# A helical minibinder against a GIY-YIG nuclease family protein

The target is a GIY-YIG nuclease family protein from Sphingomonadales, possibly a single domain of it. The site combines a helix face, neighboring loops and strands, and a stretch near the C-terminus.

Target sequence: MSAKEGTVFILTNDAMPGFARLDFTTKDDLATRIRKINRSELPVPFRLYFAAQVANCELVERNMRYLFADYAEARDATYFKVNPDMLRAAIELAATAIVELPDEEIGISPQDREQMDKMRAYHDALRFEALNAEPGATLCFSRDRSVTCTAIGNGMVEFDGTAATPADASAKAMESLGFDWGEVAATEYWIPHAGPFAATPRTSAEAPGMDSVLTRMPNGREEASSSPVMFIRNNKI

Starting binder, 81 residues: SLKEEFEDVLFELYEENKKELKKYVKEDNEEELRKYIGSPLFQLEANKLYMKLFEKGESTKIYLNFEDYMIEYAKEMVKEE

Predicted structure:
């Protein structure tokens, strides 16, 4: 095996938000490799976040694992708990060519895409709800705090004068900074304006009552009317 | 019922991950227990099961507290053994 040239690629999965899978291939065609991964019994297939050819695949993998060691999952070091754009930025320093593959080549059917979009919307709503942003609150873009949006309620923001989902606003913000990196997770980029992000859930008064939780059976109907995800599914649009 | 379905999700996750969950509960190692429950493969499996509940109108607040529910469920199951 030549350990020199190869493809380094990043996969994400909407069923494991906040994680990126970093992998490589030197012999197999990239599409075939990803189809094999997506052949597993999965709730949804992996997305191809980024792929690049590199001149020394073994070196790039070793250095990536060194640089991002603190983000690596202890039980499976192919996974990193990190915004995948950080992995991409590092790989781009060594990239000789960008590789792009359509969904059809990597085992993502239109039906799969629909399920993936539902799961992403669910997790985006959860992360945005966790920000606890009141309508009118200013949120800063984590990559450039001078880039802002305004919460307008119903899980939506106003960015550059236009109502948008947090995810669409993040994509527009990234594009405005010179990056066309495709889809981004909404809450990974928006943070409260008033200071460092505190991982504070909604106040304890807004959390499910511990008695209803202590039955180990939360009542979903009690909370359906306030969920951003329920709003998205029940959106009049 | 949605209560029964959520308990079924917790039960299935416990049974599929019993060895590691029991280990961390018996060691009183909540830090590692939370890391395990928050791991990518655990979350992938959990969200596979959650998708069914979500399509039935489950509240996001239930899912925001999943780790706490799973921890308490694992502690209870170990205590009963």
């Amino acid at each position: 095996m030549s350990a020199k040239e190869g493809t380094v690629f990043i996969l994400t999965n909407d069923a494991m938000p906040g994680f990126a899978r970093l992998d490589f291939t030197t012999k197999d065609d990239l599409a075939t490799r990803i189809r094999k991964i997506n052949r597993s019994e999965l709730p949804v297939p992996f997305r191809l976040y980024f792929a690049a050819q590199v001149a020394n695949c073994e070196l790039v993998e070793r250095n990536m694992r060194y640089l991002f060691a603190d983000y690596a999952e202890a039980r499976d070091a192919t996974y990193f708990k990190v915004n995948p754009d950080m992995l991409r930025a590092a790989i781009e320093l060594a990239a000789t060519a960008i590789v792009e593959l359509p969904d059809e080549e990597i085992g993502i059917s239109p039906q799969d895409r629909e399920q993936m979009d539902k799961m992403r919307a669910y997790h985006d709503a959860l992360r945005f709800e966790a920000l606890n942003a009141e309508p009118g609150a200013t949120l800063c873009f984590s990559r450039d705090r001078s880039v802002t949006c305004t919460a307008i309620g119903n899980g939506m923001v106003e960015f550059d004068g236009t109502a948008a989902t947090p995810a669409d606003a993040s994509a527009k913000a990234m594009e405005s900074l010179g990056f066309d990196w495709g889809e981004v997770a909404a809450t990974e980029y928006w943070i409260p304006h008033a200071g460092p992000f505190a991982a504070t859930p909604r106040t304890s008064a807004e959390a499910p009552g511990m008695d209803s939780v202590l039955t180990r059976m939360p009542n979903g109907r009690e909370e359906a009317s306030s969920s951003p995800v329920m709003f998205i599914r029940n959106n009049k649009i | 019922s949605l209560k029964e379905e959520f308990e079924d999700v917790l039960f299935e996750l416990y049974e599929e991950n019993k060895k590691e969950l029991k280990k961390y509960v018996k060691e009183d190692n909540e830090e590692e227990l939370r890391k395990y429950i928050g791991s990518p493969l655990f979350q992938l499996e959990a969200n596979k099961l959650y998708m069914k509940l979500f399509e039935k109108g489950e509240s996001t607040k239930i899912y925001l507290n999943f780790e706490d529910y799973m921890i308490e469920y694992a502690k209870e199951m170990v205590k009963e053994e």

Binder helix 3 lies against the target loops bearing A15 and P43, and along the target helix bearing Y122. Helices 1 and 4 reach the C-terminal stretch. All structures and outcomes here are computed predictions, with no binding measured.

Each design modifies the current lead, the best binder so far, and its swaps carry forward only if it takes the lead. Residues are the binder's unless marked as the target's.

## The flanks and the central helices

The first design is Y24->D/N65->Y. Originally, Y24 hydrogen-bonds to target R75 and N65 grazes target P208. Taken together, the swaps appear to disfavor predicted binding. The variant cannot be placed reliably on the target, so its contacts offer no explanation.

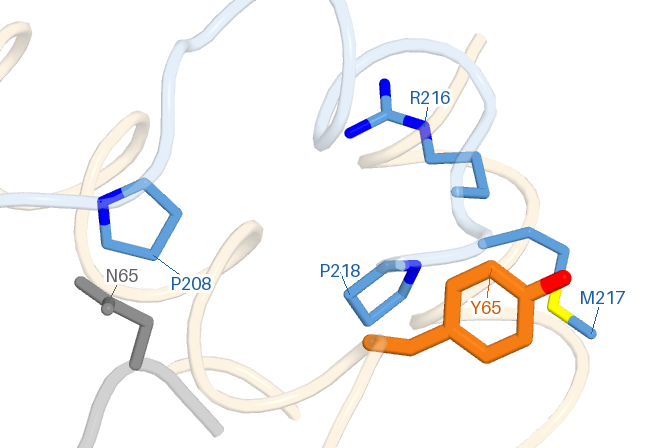
N65->Y laid onto the earlier pose, with the old side chain gray, the new one orange, and target P208, R216, M217 and P218 blue. Each close-up shows one of several predicted models, with close polar atoms joined by dashes; the text counts only contacts that most of the models share.

L2->H/L44->Q replaces L2, which has no stable partner, and L44, which rests on target A15, M16 and P43. The thing to know about this pair is that it leaves the modelled interaction about where it was. Q44 keeps those neighbors and adds a backbone hydrogen bond to target A15, suggesting that the spot tolerates a polar side chain.

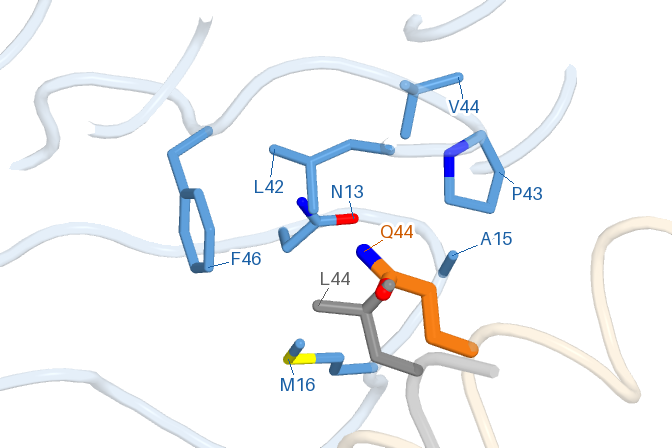
L44->Q among target A15, M16, L42 and P43.

Y63->L changes a helix 4 tyrosine that leans on target L126. Its predicted binding outlook is strongly positive, and it becomes the current lead. L63 only brushes target Y122 and L126, but the binder shifts: Y50 and M51 meet target Y122, and E7 hydrogen-bonds to the backbone of target T215. The smaller side chain probably lets its neighbors settle against the target helix.

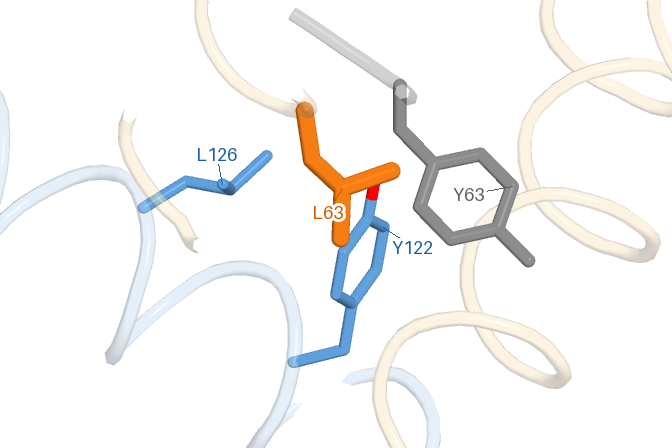
Y63->L beside target Y122 and L126.

Y50->W/F54->H alters two rings that touch target Y122, with F54 also reaching target A125. As a pair, the swaps appear to disfavor predicted binding severely. H54 stays on target Y122, but W50 hardly reaches it, M51 leaves it, and T60 loses its hydrogen bond to target E129. Extra bulk at 50 or polarity at 54 may spoil the fit.

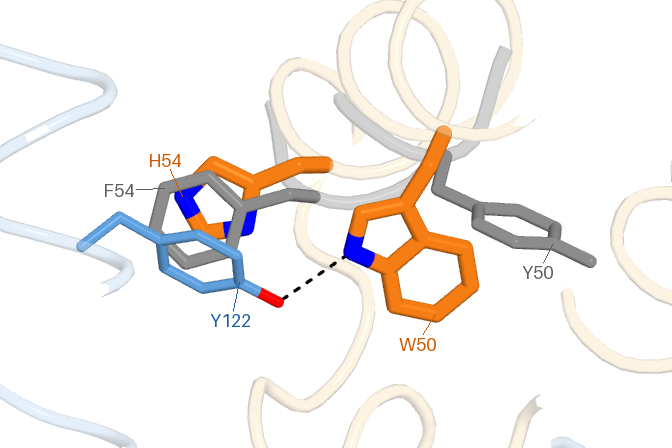
Y50->W/F54->H around target Y122, with the old binder laid onto the new pose.

In N65->M/D68->E, the original N65 skims target A207 and D68 has no lasting contact. The main point is that the modelled interaction weakens greatly. M65 meets target P192 and E68 forms a salt bridge with target R145, while K3 loses its contacts. The new partners may draw the binder into a poorer position.

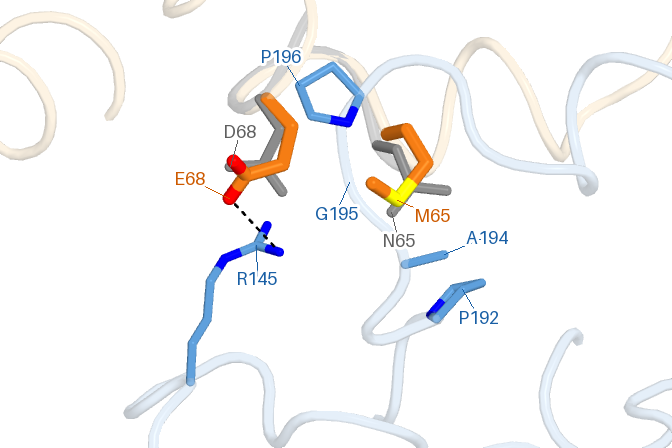
N65->M/D68->E near target R145 and P192, with the old binder laid onto the new pose.

## Target R75 and the loops around A15 and P43

Y36->Q/M51->L removes a ring lying against target R75 and a methionine spanning target K118, M119 and Y122. The computed binding outlook is strongly negative. No dependable pose emerges, and the loss could stem from either swap or both.

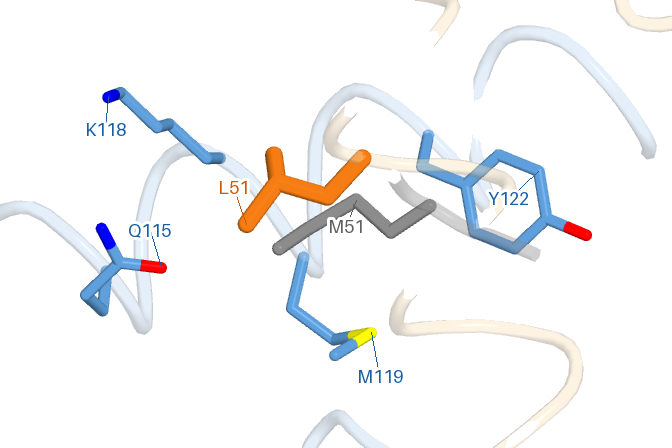
M51->L laid onto the earlier pose, near target K118, M119 and Y122.

L44->M/T60->V changes the leucine on target M16 and P43, along with the threonine that hydrogen-bonds to target E129. Taken together, these swaps appear to disfavor predicted binding. M44 extends to target N13, A15 and L42, while V60 still touches target L126 and E129. Valine has roughly threonine's shape but no hydroxyl, so the lost hydrogen bond may outweigh the broader packing at 44.

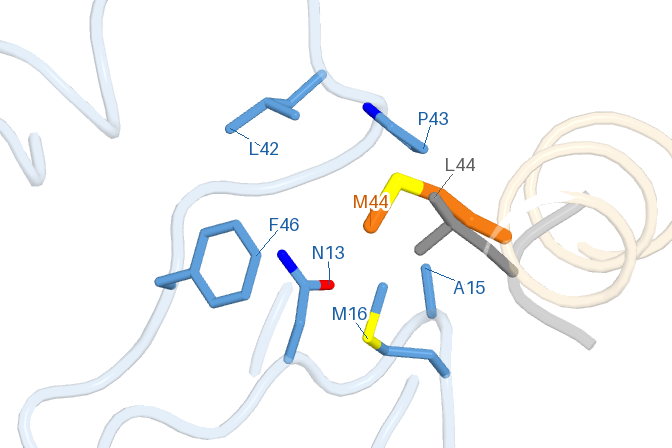
L44->M among target N13, A15, M16, L42 and P43.

Y36->M replaces only the tyrosine against target R75. The thing to know about this swap is that it sharply weakens the predicted interaction, leaving the binder's placement uncertain. A flat aromatic ring suits arginine's guanidinium group, and neither methionine nor the earlier glutamine supplies one, which could explain both results.

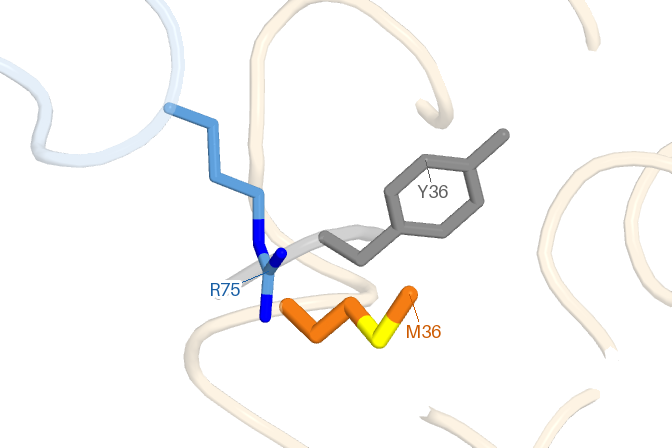
Y36->M beside target R75.

## Helix 1 and the target's C-terminal stretch

Before K3->A/L41->H, K3 hydrogen-bonds to the backbone of target S212 and lies along target V213 and T215, while L41 touches target Y79. The pair's predicted binding outlook is strongly negative. A3 merely grazes target N235, H41 has no stable partner, and E7 loses its hydrogen bonds to the target backbone. Either the shorter side chain at 3 or the more polar one at 41 could unseat the binder.

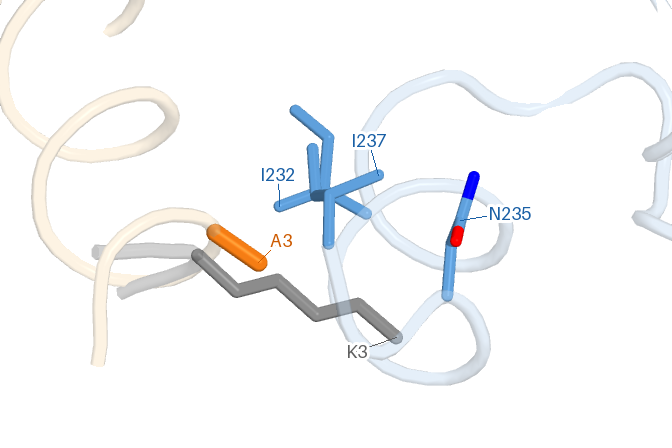
K3->A near target I232, N235 and I237, with the old binder laid onto the new pose.

F11->Y/E76->L involves two peripheral residues: F11 has no consistent contact, and E76 just reaches target M217. In combination, the swaps appear to disfavor modelled binding. Y11 remains unengaged, and L76 brushes target M210 and L214. Elsewhere, K48 gains a salt bridge to target E41 while Y50 leaves target Y122, a mixed picture with no clear cause.

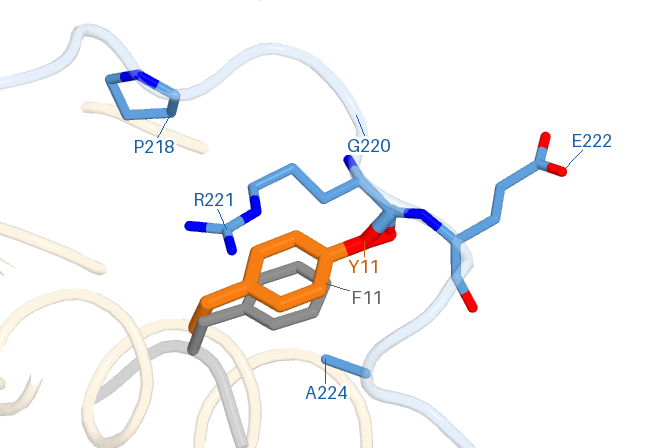
F11->Y near target P218, G220 and R221.

## Along helix 3

L44->M/E58->M revisits the leucine on target M16 and P43 and changes a loop glutamate with no steady partner. What matters here is that the predicted interaction strengthens, making this design the current lead. M44 adds target N13, A15, L42 and F46 to its neighbors, while M58 remains unengaged. Flexible methionine plausibly fills this largely nonpolar patch better, although neither swap is tested alone. The result also casts suspicion on T60->V in the earlier pairing.

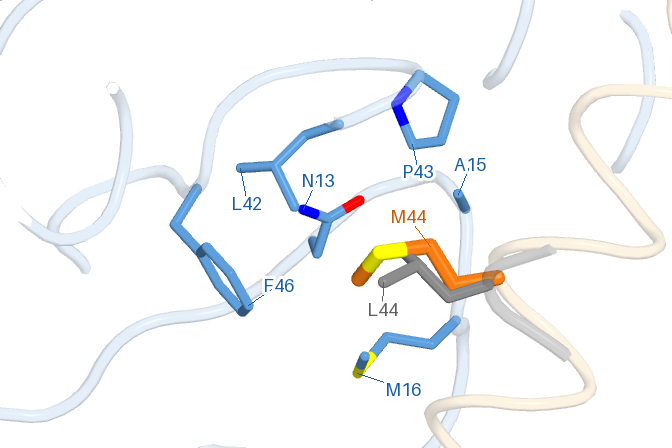
L44->M with target N13, A15, M16, L42, P43 and F46.

K48->Y/Y50->L replaces a lysine resting on target P43 and a tyrosine that now only skims target Y122. The computed binding outlook is positive, and both swaps join the current lead. Y48 lies on target P43, L50 settles against target Y122, and E55 reaches target K118. Aromatic rings pair well with proline, and leucine may fit position 50 better than tyrosine or tryptophan, so either swap could be responsible.

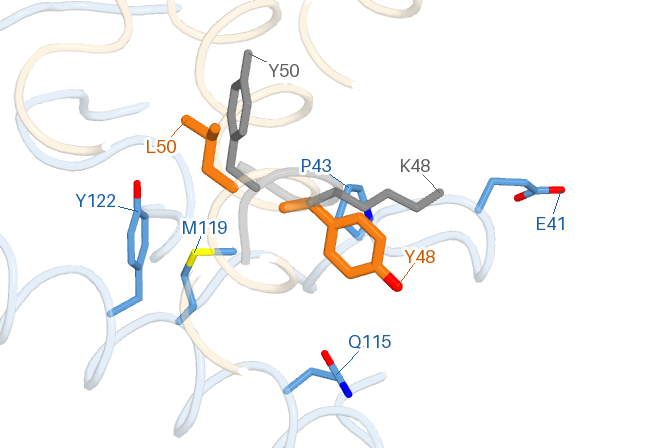
K48->Y/Y50->L with target P43, M119 and Y122.

F54->Y/E80->K adds a hydroxyl to the ring on target Y122 and A125, and reverses the charge of the unengaged E80. Taken together, the swaps appear binding-neutral in the prediction and are not kept. Y54 retains both partners, and K80 touches target M217. Preserving the six-membered ring probably preserves the fit.

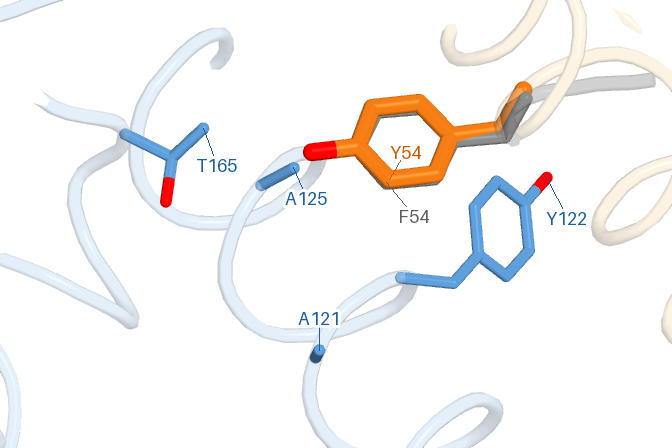
F54->Y beside target A121, Y122 and A125.

## Around target R216 and P218

M77->Q puts a polar amide where methionine touches target P218. The thing to know about this swap is that it leaves predicted binding essentially alone, so the current lead stands. Q77 finds no stable partner and K3 loses its contacts, which suggests that neither attachment is essential in this design.

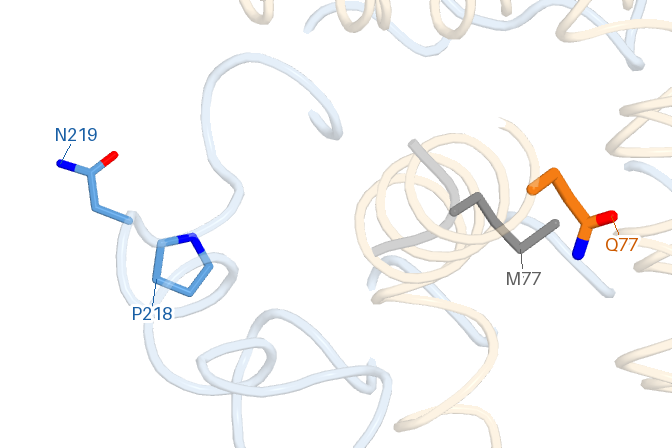
M77->Q near target P218 and N219.

E7->R/E80->H changes the unengaged E80 along with E7, which lies against target L214, R216 and M217 and hydrogen-bonds to the backbone of the latter two. The predicted binding outlook is neutral, and neither swap is retained. R7 hydrogen-bonds to target T215 instead, so this loop may accommodate more than one arrangement.

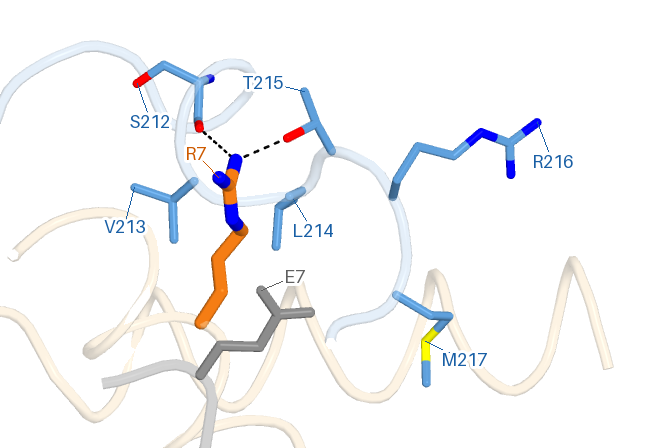
E7->R alongside target residues S212 through M217.

## The interface as a whole

The best design carries L44->M/K48->Y/Y50->L/E58->M/Y63->L. It is predicted to bind far better than the start, and its interface is modelled with confidence.

Best binder sequence: SLKEEFEDVLFELYEENKKELKKYVKEDNEEELRKYIGSPLFQMEANYLLMKLFEKGMSTKILLNFEDYMIEYAKEMVKEE

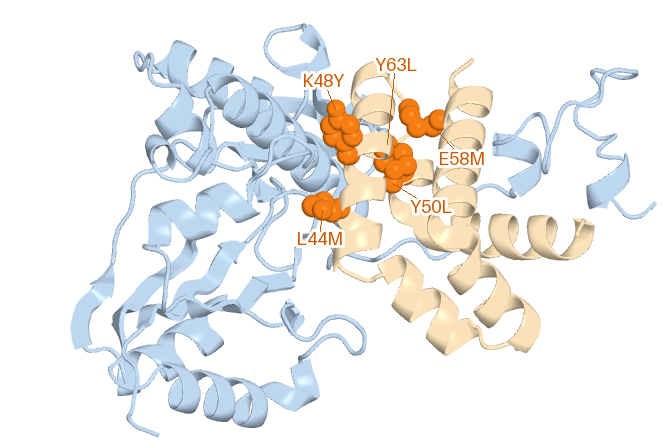
The whole complex, with the target pale blue, the binder pale orange, and side chains that differ from the start as orange spheres.

The predictions favor a largely nonpolar helix 3 that bridges the target's loops and helix. On the loop side, they favor flexible methionine at 44 and an aromatic ring at 48, with P40 and L41 on target Y79 and N47 hydrogen-bonded to the backbone of target A15. Around target Y122, they favor leucines at 50 and 63, methionine at 51, and phenylalanine or tyrosine at 54. Of the retained swaps, only Y63->L shows its benefit in isolation.

They also favor keeping a hydroxyl at 60 for target E129, and tyrosine at 36, even though its contact with target R75 is not evident in the best design. Positions 7, 77 and 80 seem more permissive. The combinations to avoid are those that loosen packing on target Y122, strip K3 and L41 together, or draw helix 4 toward target R145 and P192.